Q: How does this antibody Fv sit on its target, a CHRD domain-containing protein from Bradyrhizobium?

Target: MSRLQGTYVNDNIGAKLVISQANDSNGQITAASISYNGHNYPATGHYHFKNSTGPTTVAVLTGLDDSTGYVALSLTAENQEFKRLKSFGGLVNFNAETIGIGGAFIRQ

Starting design: VH: QVQLVQSGAEVKKPGASVKVSCKAFGYTFTFHYIHWVRQAPGQGLEWVGWINPNTGETNYAQKFQGRVTMTRDTSISTAYMELSRLRSDDTAVYYCARIDPLTQSLDIWGQGTMVTVSS VL: DIQMTQSPSSVSASVGDRVTIACRASESIDFFLNWYQQRPGKAPQLLIYAANILESGVPSRFSGSGSGTDFTLTINSLQPEDFATYYCQQIYTTPLTFGGGTKLEIK

Computed backbone of the complex, before any changes:
């Protein structure tokens, strides 16, 4: 089980990231969801990290759902404790509008 | 033009309630949380809470739990904050502000609503 | 809760001066720090977000610096319109908290 799996919350904007299945051997995130504004977007993605104490996790998650819309979210972490994931750019789509999201997603 | 317009000043007696409105213009109201912040005369800024205007979910600062209720009416793009059992130290200007979920900033503020609580 | 401490609480300065305002967080907030300007009788206005990024339309004489717990707002060559109160604010987590403010007064 990857340490990346978990629930991460940005309570300031009402965003939540759940990474349910991640595989350190191939860098795949095979089950995740991103919630914003009461909408939940299933997502998958890929990540890279080092097996060291250095800086190192970069992840991208994307999803498209016929009933809710699409999401994309970039993430970094400073180390592999994953106490916080930072996003400098993400998108959510709902009702033909797209809005940027980001900020700190704090591990619960 | 993106703006938030608040209801007018209120004068209340201790024990009463007040309801402040905050109408959004120029953007999709349901896409941004509305935060409420107050400022007592001559004092700093104090966070009261937020409302998710799409779902109605709220989060209140502990100090206001049990006395504040935040609501919205999406058909008129308006958020509300109601504060009950008023006391003199609730005298303040009450601001609504929207969050920019990308920059993590309160980028648009209402003009403020003065609420005065006096005997 | 994250406590935000601003200093000084007030400063007197003249047009053309350089002023530095400090803000300290009680625990690391990374770069999730905003600065607001509030002119008398007006709502606060966003000045800087992410510790050092100027909001659109903000003059380049304003700058922000710092990360973690210690942050600074600097105003180079003060102008008459800069005499206002400045607030830092952490946006790392709720409850959102503000510094106590720094009132910048004309000397």
């Amino acid at each position: 089980m990857s340490r990346l799996q978990g629930t991460y919350v940005n309570d300031n904007i009402g965003a939540k990231l759940v990474i349910s299945q991640a595989n350190d051997s191939n860098g795949q995130i095979t089950a995740a969801s991103i919630s914003y504004n009461g909408h939940n977007y299933p997502a998958t993605g890929h990540y890279h990290f080092k097996n060291s104490t250095g800086p190192t996790t970069v992840a991208v998650l994307t999803g498209l759902d016929d009933s809710t819309g699409y999401v994309a979210l970039s993430l970094t972490a400073e180390n592999q404790e994953f106490k916080r994931l930072k996003s400098f750019g993400g998108l959510v789509n709902f009702n033909a509008e797209t809005i940027g999201i980001g900020g700190a997603f704090i591990r619960q | 033009q993106v703006q938030l317009v608040q209801s007018g000043a209120e004068v209340k007696k201790p024990g009463a309630s007040v309801k402040v409105s905050c109408k959004a213009f120029g953007y999709t109201f349901t896409f941004h949380y509305i935060h409420w912040v107050r400022q007592a005369p001559g004092q700093g800024l104090e966070w009261v809470g937020w409302i998710n205007p799409n779902t109605g979910e709220t989060n209140y600062a502990q100090k206001f739990q049990g006395r504040v209720t935040m609501t919205r009416d999406t058909s008129i793009s308006t958020a509300y904050m109601e504060l009950s059992r008023l006391r003199s130290d609730d005298t303040a200007v009450y601001y609504c502000a929207r969050i920019d979920p990308l920059t993590q900033s309160l980028d648009i503020w209402g003009q403020g609503t003065m609420v005065t609580v006096s005997s | 809760d994250i406590q935000m401490t601003q200093s000084p609480s007030s400063v007197s300065a003249s047009v053309g001066d350089r002023v530095t305002i400090a803000c300290r967080a009680s625990e690391s907030i990374d770069f999730f720090l905003n600065w607001y300007q509030q002119r008398p009788g007006k709502a606060p206005q966003l000045l800087i977000y992410a510790a050092n990024i100027l909001e659109s339309g903000v003059p380049s004489r304003f700058s922000g610096s710092g990360s973690g717990t210690d942050f600074t707002l600097t105003i180079n060559s003060l102008q008459p319109e800069d005499f206002a109160t400045y607030y830092c604010q952490q946006i790392y987590t709720t409850p959102l908290t503000f510094g106590g403010g720094t009132k910048l007064e004309i000397k």

A: Heavy-chain (HC) loops cover a hydrophobic patch around target I13, Y36, I99 and I101. The light chain (LC) reaches target R84 and K86, and both chains hydrogen-bond to the target loop at D11 and N12. All structures and outcomes here are computed predictions, not measurements. Numbering is sequential along each chain, and the parent is the best design so far.

Q: What does LC D30->F do in CDR-L1?

A: The mutant ranks worse. The aspartate forms salt bridges with target R84 and K86, despite lying near target E78. Phenylalanine cannot pair with those charges, a plausible cost, though the mutant's placement is too uncertain to tell.

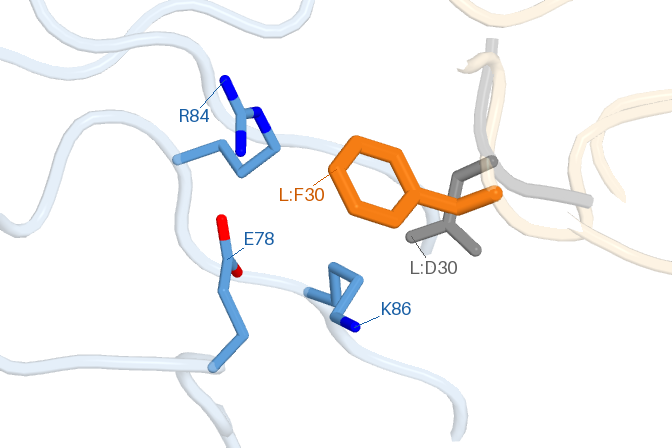
LC D30->F beside target E78, R84 and K86, with the old side chain gray, the new one orange and target residues blue. Here and below, any dashes link polar atoms that lie close in one sampled model; the text follows the consensus of the predictions, so the two can differ.

Q: What about HC W50->E in CDR-H2 with HC P101->I in CDR-H3?

A: The modelled interface deteriorates sharply. In the parent, the tryptophan rests against target D11 and bonds to its backbone, while the proline sits in the hydrophobic patch. Glutamate might repel target D11, but no reliable structure emerges, and neither mutation can be singled out.

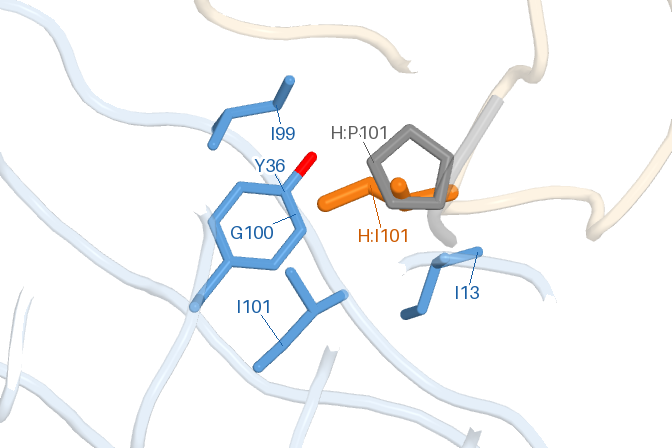
HC P101->I, overlaid on the parent's pose, among target I13, Y36, I99 and I101.

Q: And HC F31->R in CDR-H1 with LC F32->N in CDR-L1?

A: This pair ranks far worse. HC F31 lies against target F94, E97 and I99, and LC F32 covers target G103 and A104. Losing either ring's packing could matter, but where the replacements settle is unclear.

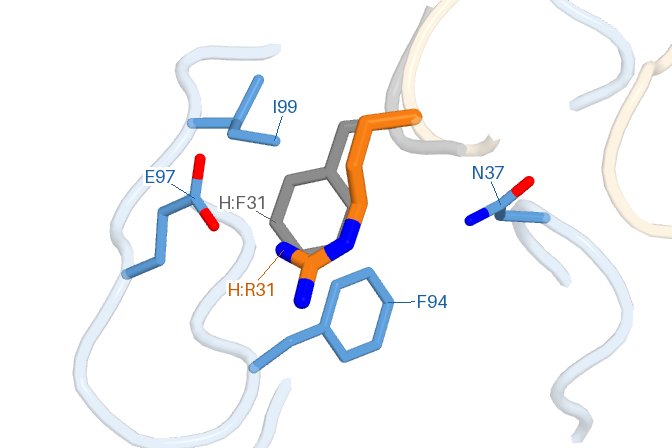
HC F31->R near target N37, F94, E97 and I99.

Q: How does LC Y92->L fare in CDR-L3?

A: The modelled interface improves greatly, and this mutant becomes the parent. Leucine keeps the tyrosine's contacts with target R84 and I106, gives up target A104, and bonds through its backbone to target N12. The LC S28 backbone gains a hydrogen bond to target R84, while LC D30 loses its salt bridge to target K86. A smaller hydrophobic side chain may let the neighbouring loops settle better.

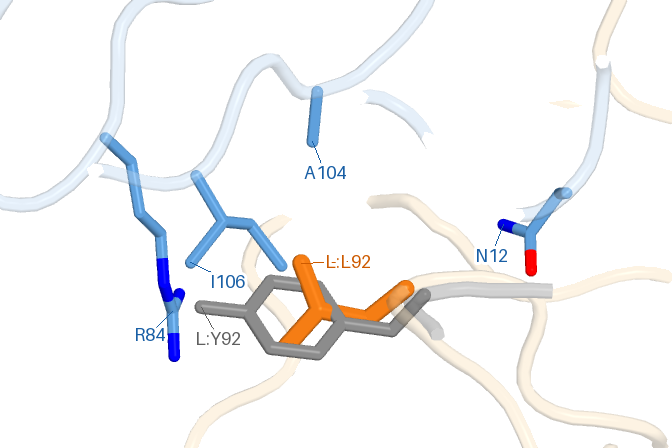
LC Y92->L with target N12, R84, A104 and I106.

Q: What happens with HC P101->Y plus LC T93->F?

A: It ranks worse than the new parent. Tyrosine retains the proline's contacts, and phenylalanine leans on target I106, which the threonine only grazes. However, HC T30, H35 and W50 lose hydrogen bonds to target N37, N12 and D11, respectively. The added bulk may displace them.

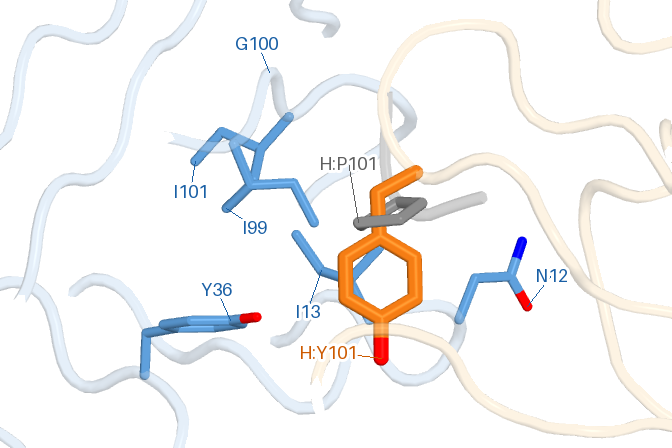
HC P101->Y amid target I13, Y36, I99 and I101.

Q: And HC P101->W alone?

A: That ranks far worse. Proline fits against the hydrophobic patch while its backbone bonds to that of target G102. The tryptophan mutant cannot be placed dependably, so it is only an inference that this site needs something compact.

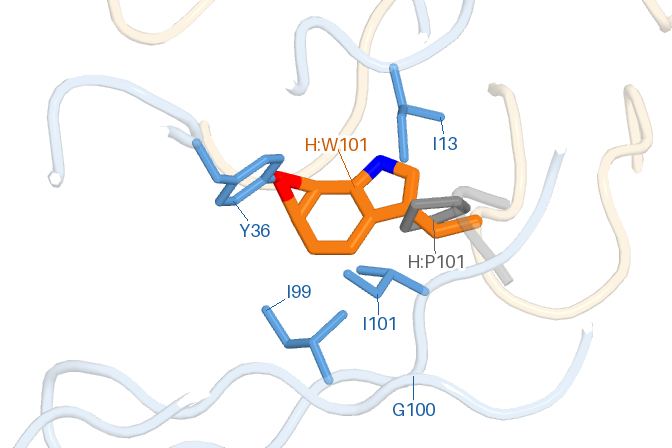
HC P101->W beside target I13, Y36, I99 and I101.

Q: What comes of HC I99->L with HC L102->S, both in CDR-H3?

A: The modelled interface deteriorates. HC L99 touches target I13 but loses the isoleucine's contact with target N12. Serine preserves the backbone pairing with target G100 but no longer reaches target I101. Hydrogen bonds to target N10 and N12 also disappear, and gains elsewhere apparently do not compensate.

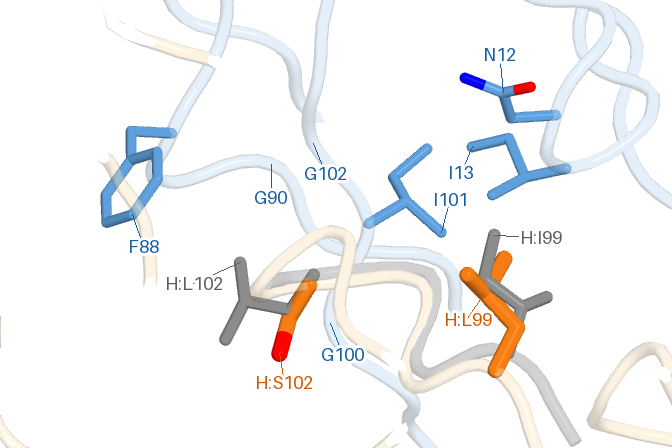
HC I99->L and HC L102->S near target N12, I13, G100 and I101.

Q: How about HC L102->T by itself?

A: It also ranks worse. Threonine adds a hydrogen bond to the target G100 backbone but loses the packing against target I101, and HC Y33 and I99 lose contact with target N12. Leucine's nonpolar reach seems worth more than the extra bond.

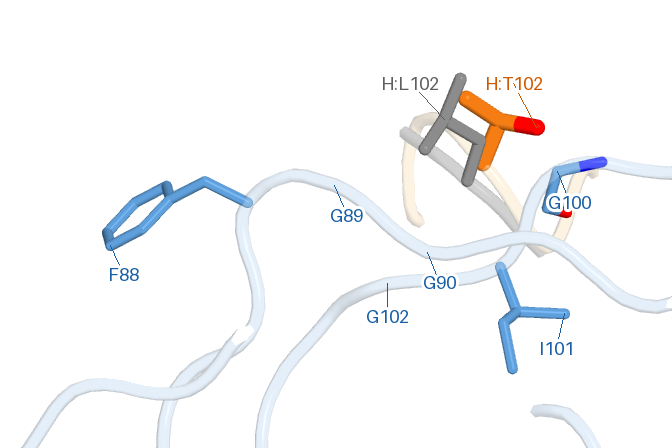
HC L102->T with target F88, G100, I101 and G102.

Q: What if HC I99->L is paired with LC D30->I?

A: The modelled interface deteriorates severely. The parent's residues supply packing against target N12 and I13 and a salt bridge to target R84. Isoleucine cannot form that bridge, but without a trustworthy structure the size of the drop goes unexplained.

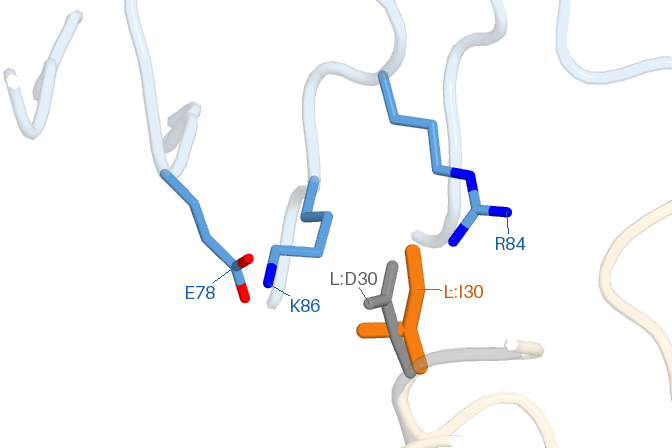
LC D30->I, superimposed on the parent's pose, near target E78, R84 and K86.

Q: And HC T28->R in CDR-H1 with LC D30->E?

A: The mutant ranks worse. Arginine replaces the threonine's hydrogen bond and packing at target E97 with a salt bridge. Glutamate bridges to target K86 as well as R84, though it remains near the like charge of target E78. These contacts look favorable and do not explain the result.

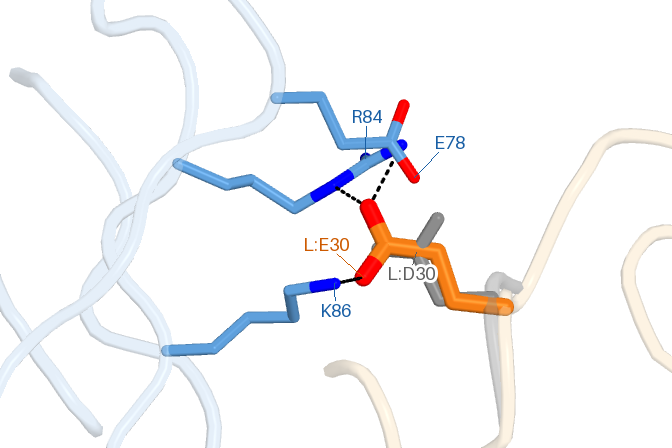
LC D30->E beside target E78, R84 and K86.

Q: What does HC I99->L do alongside the reversal LC L92->Y?

A: Together they rank worse. Tyrosine regains target A104, but the bond from LC S28 to target R84 goes. HC L99 again misses target N12, and HC H35 and Q104 lose bonds to target N12 and N10. The earlier single mutation at LC 92 suggests tyrosine bears some of the cost.

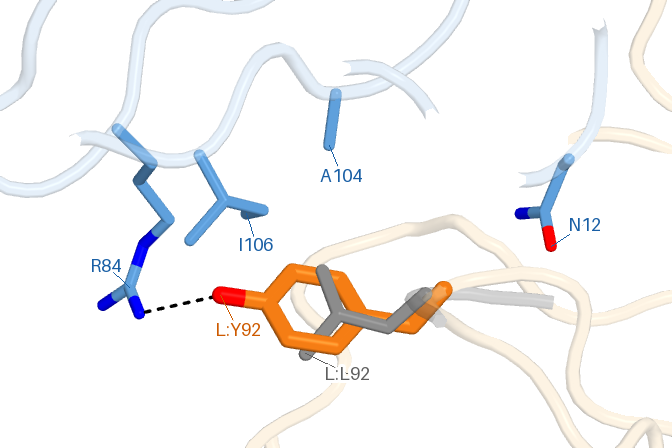
LC L92->Y among target N12, R84, A104 and I106.

Q: How does HC L102->S fare with LC T93->S?

A: The modelled interface deteriorates. HC S102 holds target G100 but loses target I101, while LC S93 gives up a faint contact with target I106. HC Y33 and I99 come away from target N12. The resemblance to HC L102->T points tentatively to the missing leucine.

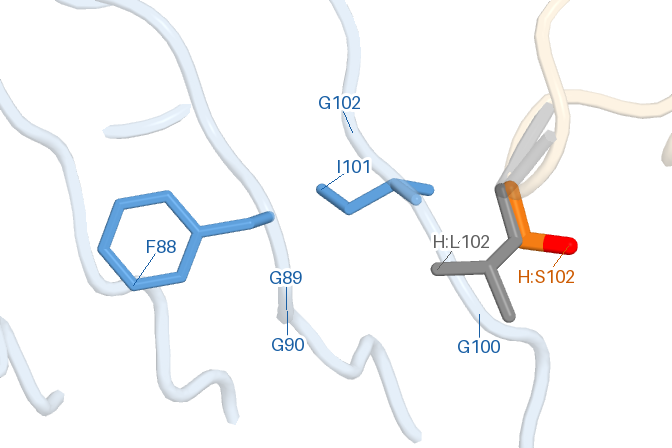
HC L102->S near target F88, G100, I101 and G102.

Q: What about HC F31->N with HC H32->Y in CDR-H1?

A: This mutant ranks far better and becomes the parent. Like the phenylalanine, asparagine touches target I99, but it also meets target F94 and hydrogen-bonds to target N95 and E97. Tyrosine keeps the histidine's packing against target I99 and adds a bond to target E97, which HC T28 releases. Neutral hydrogen-bonding groups appear to suit this polar rim of the patch, although the credit cannot be divided.

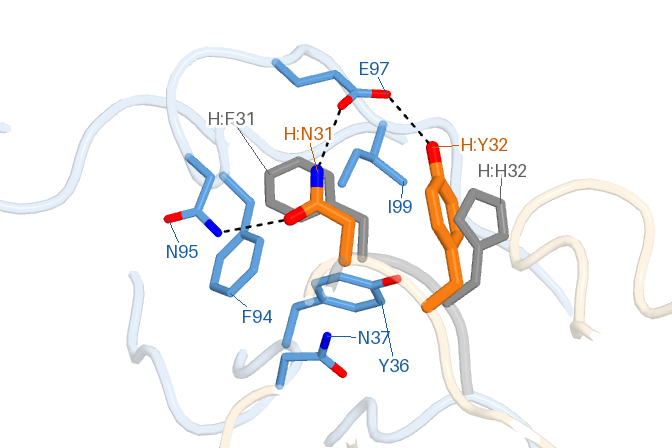
HC F31->N and HC H32->Y with target F94, N95, E97 and I99.

Q: And LC F31->D in CDR-L1 with LC I91->S in CDR-L3?

A: The modelled interface improves, so both are kept. Aspartate rests against target F88, whereas the parent's phenylalanine has no consistent partner. Serine maintains the isoleucine's backbone bond to target N12, and HC Q104 gains a bond to that residue, though LC E27 loses a salt bridge to target R84. Serine may free space around target N12, but either mutation could be responsible.

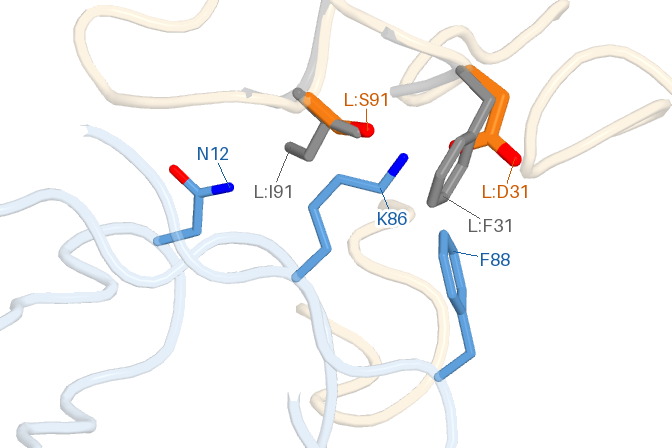
LC F31->D and LC I91->S beside target N12, K86 and F88.

Q: What happens with HC H35->Q in CDR-H1 plus LC F32->H?

A: It ranks worse than the parent. Glutamine keeps the bond to the target N12 backbone but loses the packing there. LC H32 still covers target G103 and A104, yet misses target K86 and F88. Reduced packing at either site is a plausible cause.

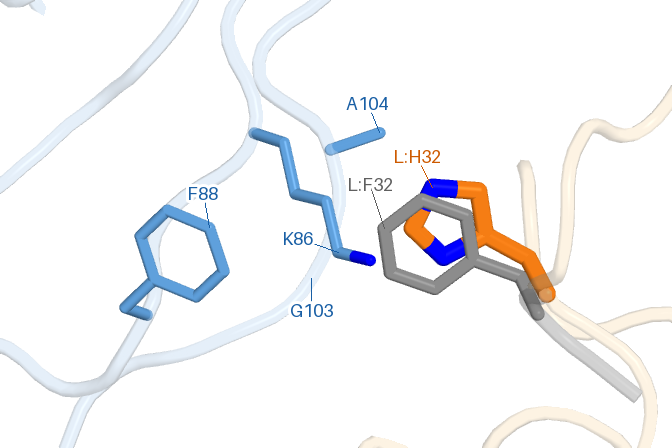
LC F32->H near target K86, F88, G103 and A104.

Q: Which design ranks best overall?

A: The one carrying HC F31->N and H32->Y with LC F31->D, I91->S and Y92->L. It ranks far better than the start, and its interface is confidently predicted.

Final design: VH: QVQLVQSGAEVKKPGASVKVSCKAFGYTFTNYYIHWVRQAPGQGLEWVGWINPNTGETNYAQKFQGRVTMTRDTSISTAYMELSRLRSDDTAVYYCARIDPLTQSLDIWGQGTMVTVSS VL: DIQMTQSPSSVSASVGDRVTIACRASESIDDFLNWYQQRPGKAPQLLIYAANILESGVPSRFSGSGSGTDFTLTINSLQPEDFATYYCQQSLTTPLTFGGGTKLEIK

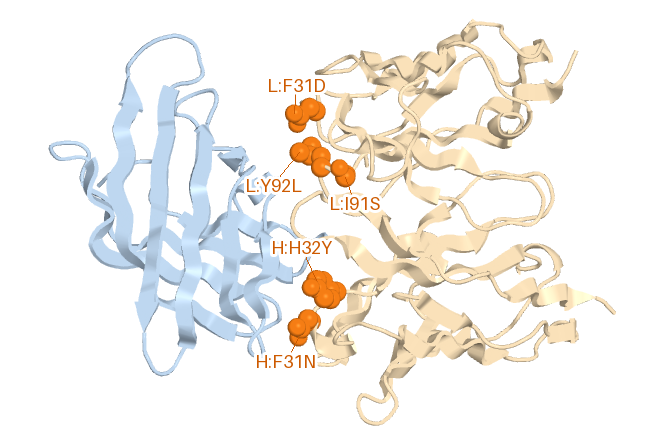
The final complex, with the target pale blue, the binder pale orange and side chains that differ from the start as orange spheres.

Q: What does this target want from a binder?

A: The predictions favor a compact, nonpolar CDR-H3: HC P101 in the hydrophobic patch, HC L102 against target I101 and, less certainly, isoleucine at HC 99. They also prefer leucine to tyrosine at LC 92, beside target R84 and I106.

Evidence mostly from paired mutations supports neutral hydrogen-bonding side chains at HC 31 and 32, facing target N95 and E97, and the rings of HC W50 and H35 at target D11 and N12. It also supports LC D30 by target R84, LC F32 across target K86 and F88, and LC D31 together with a small LC S91.

The predictions argue against bulky rings at HC 101, short polar residues at HC 102 and hydrophobic replacements at LC 30. An added hydrogen bond or salt bridge does not by itself ensure a better modelled interface.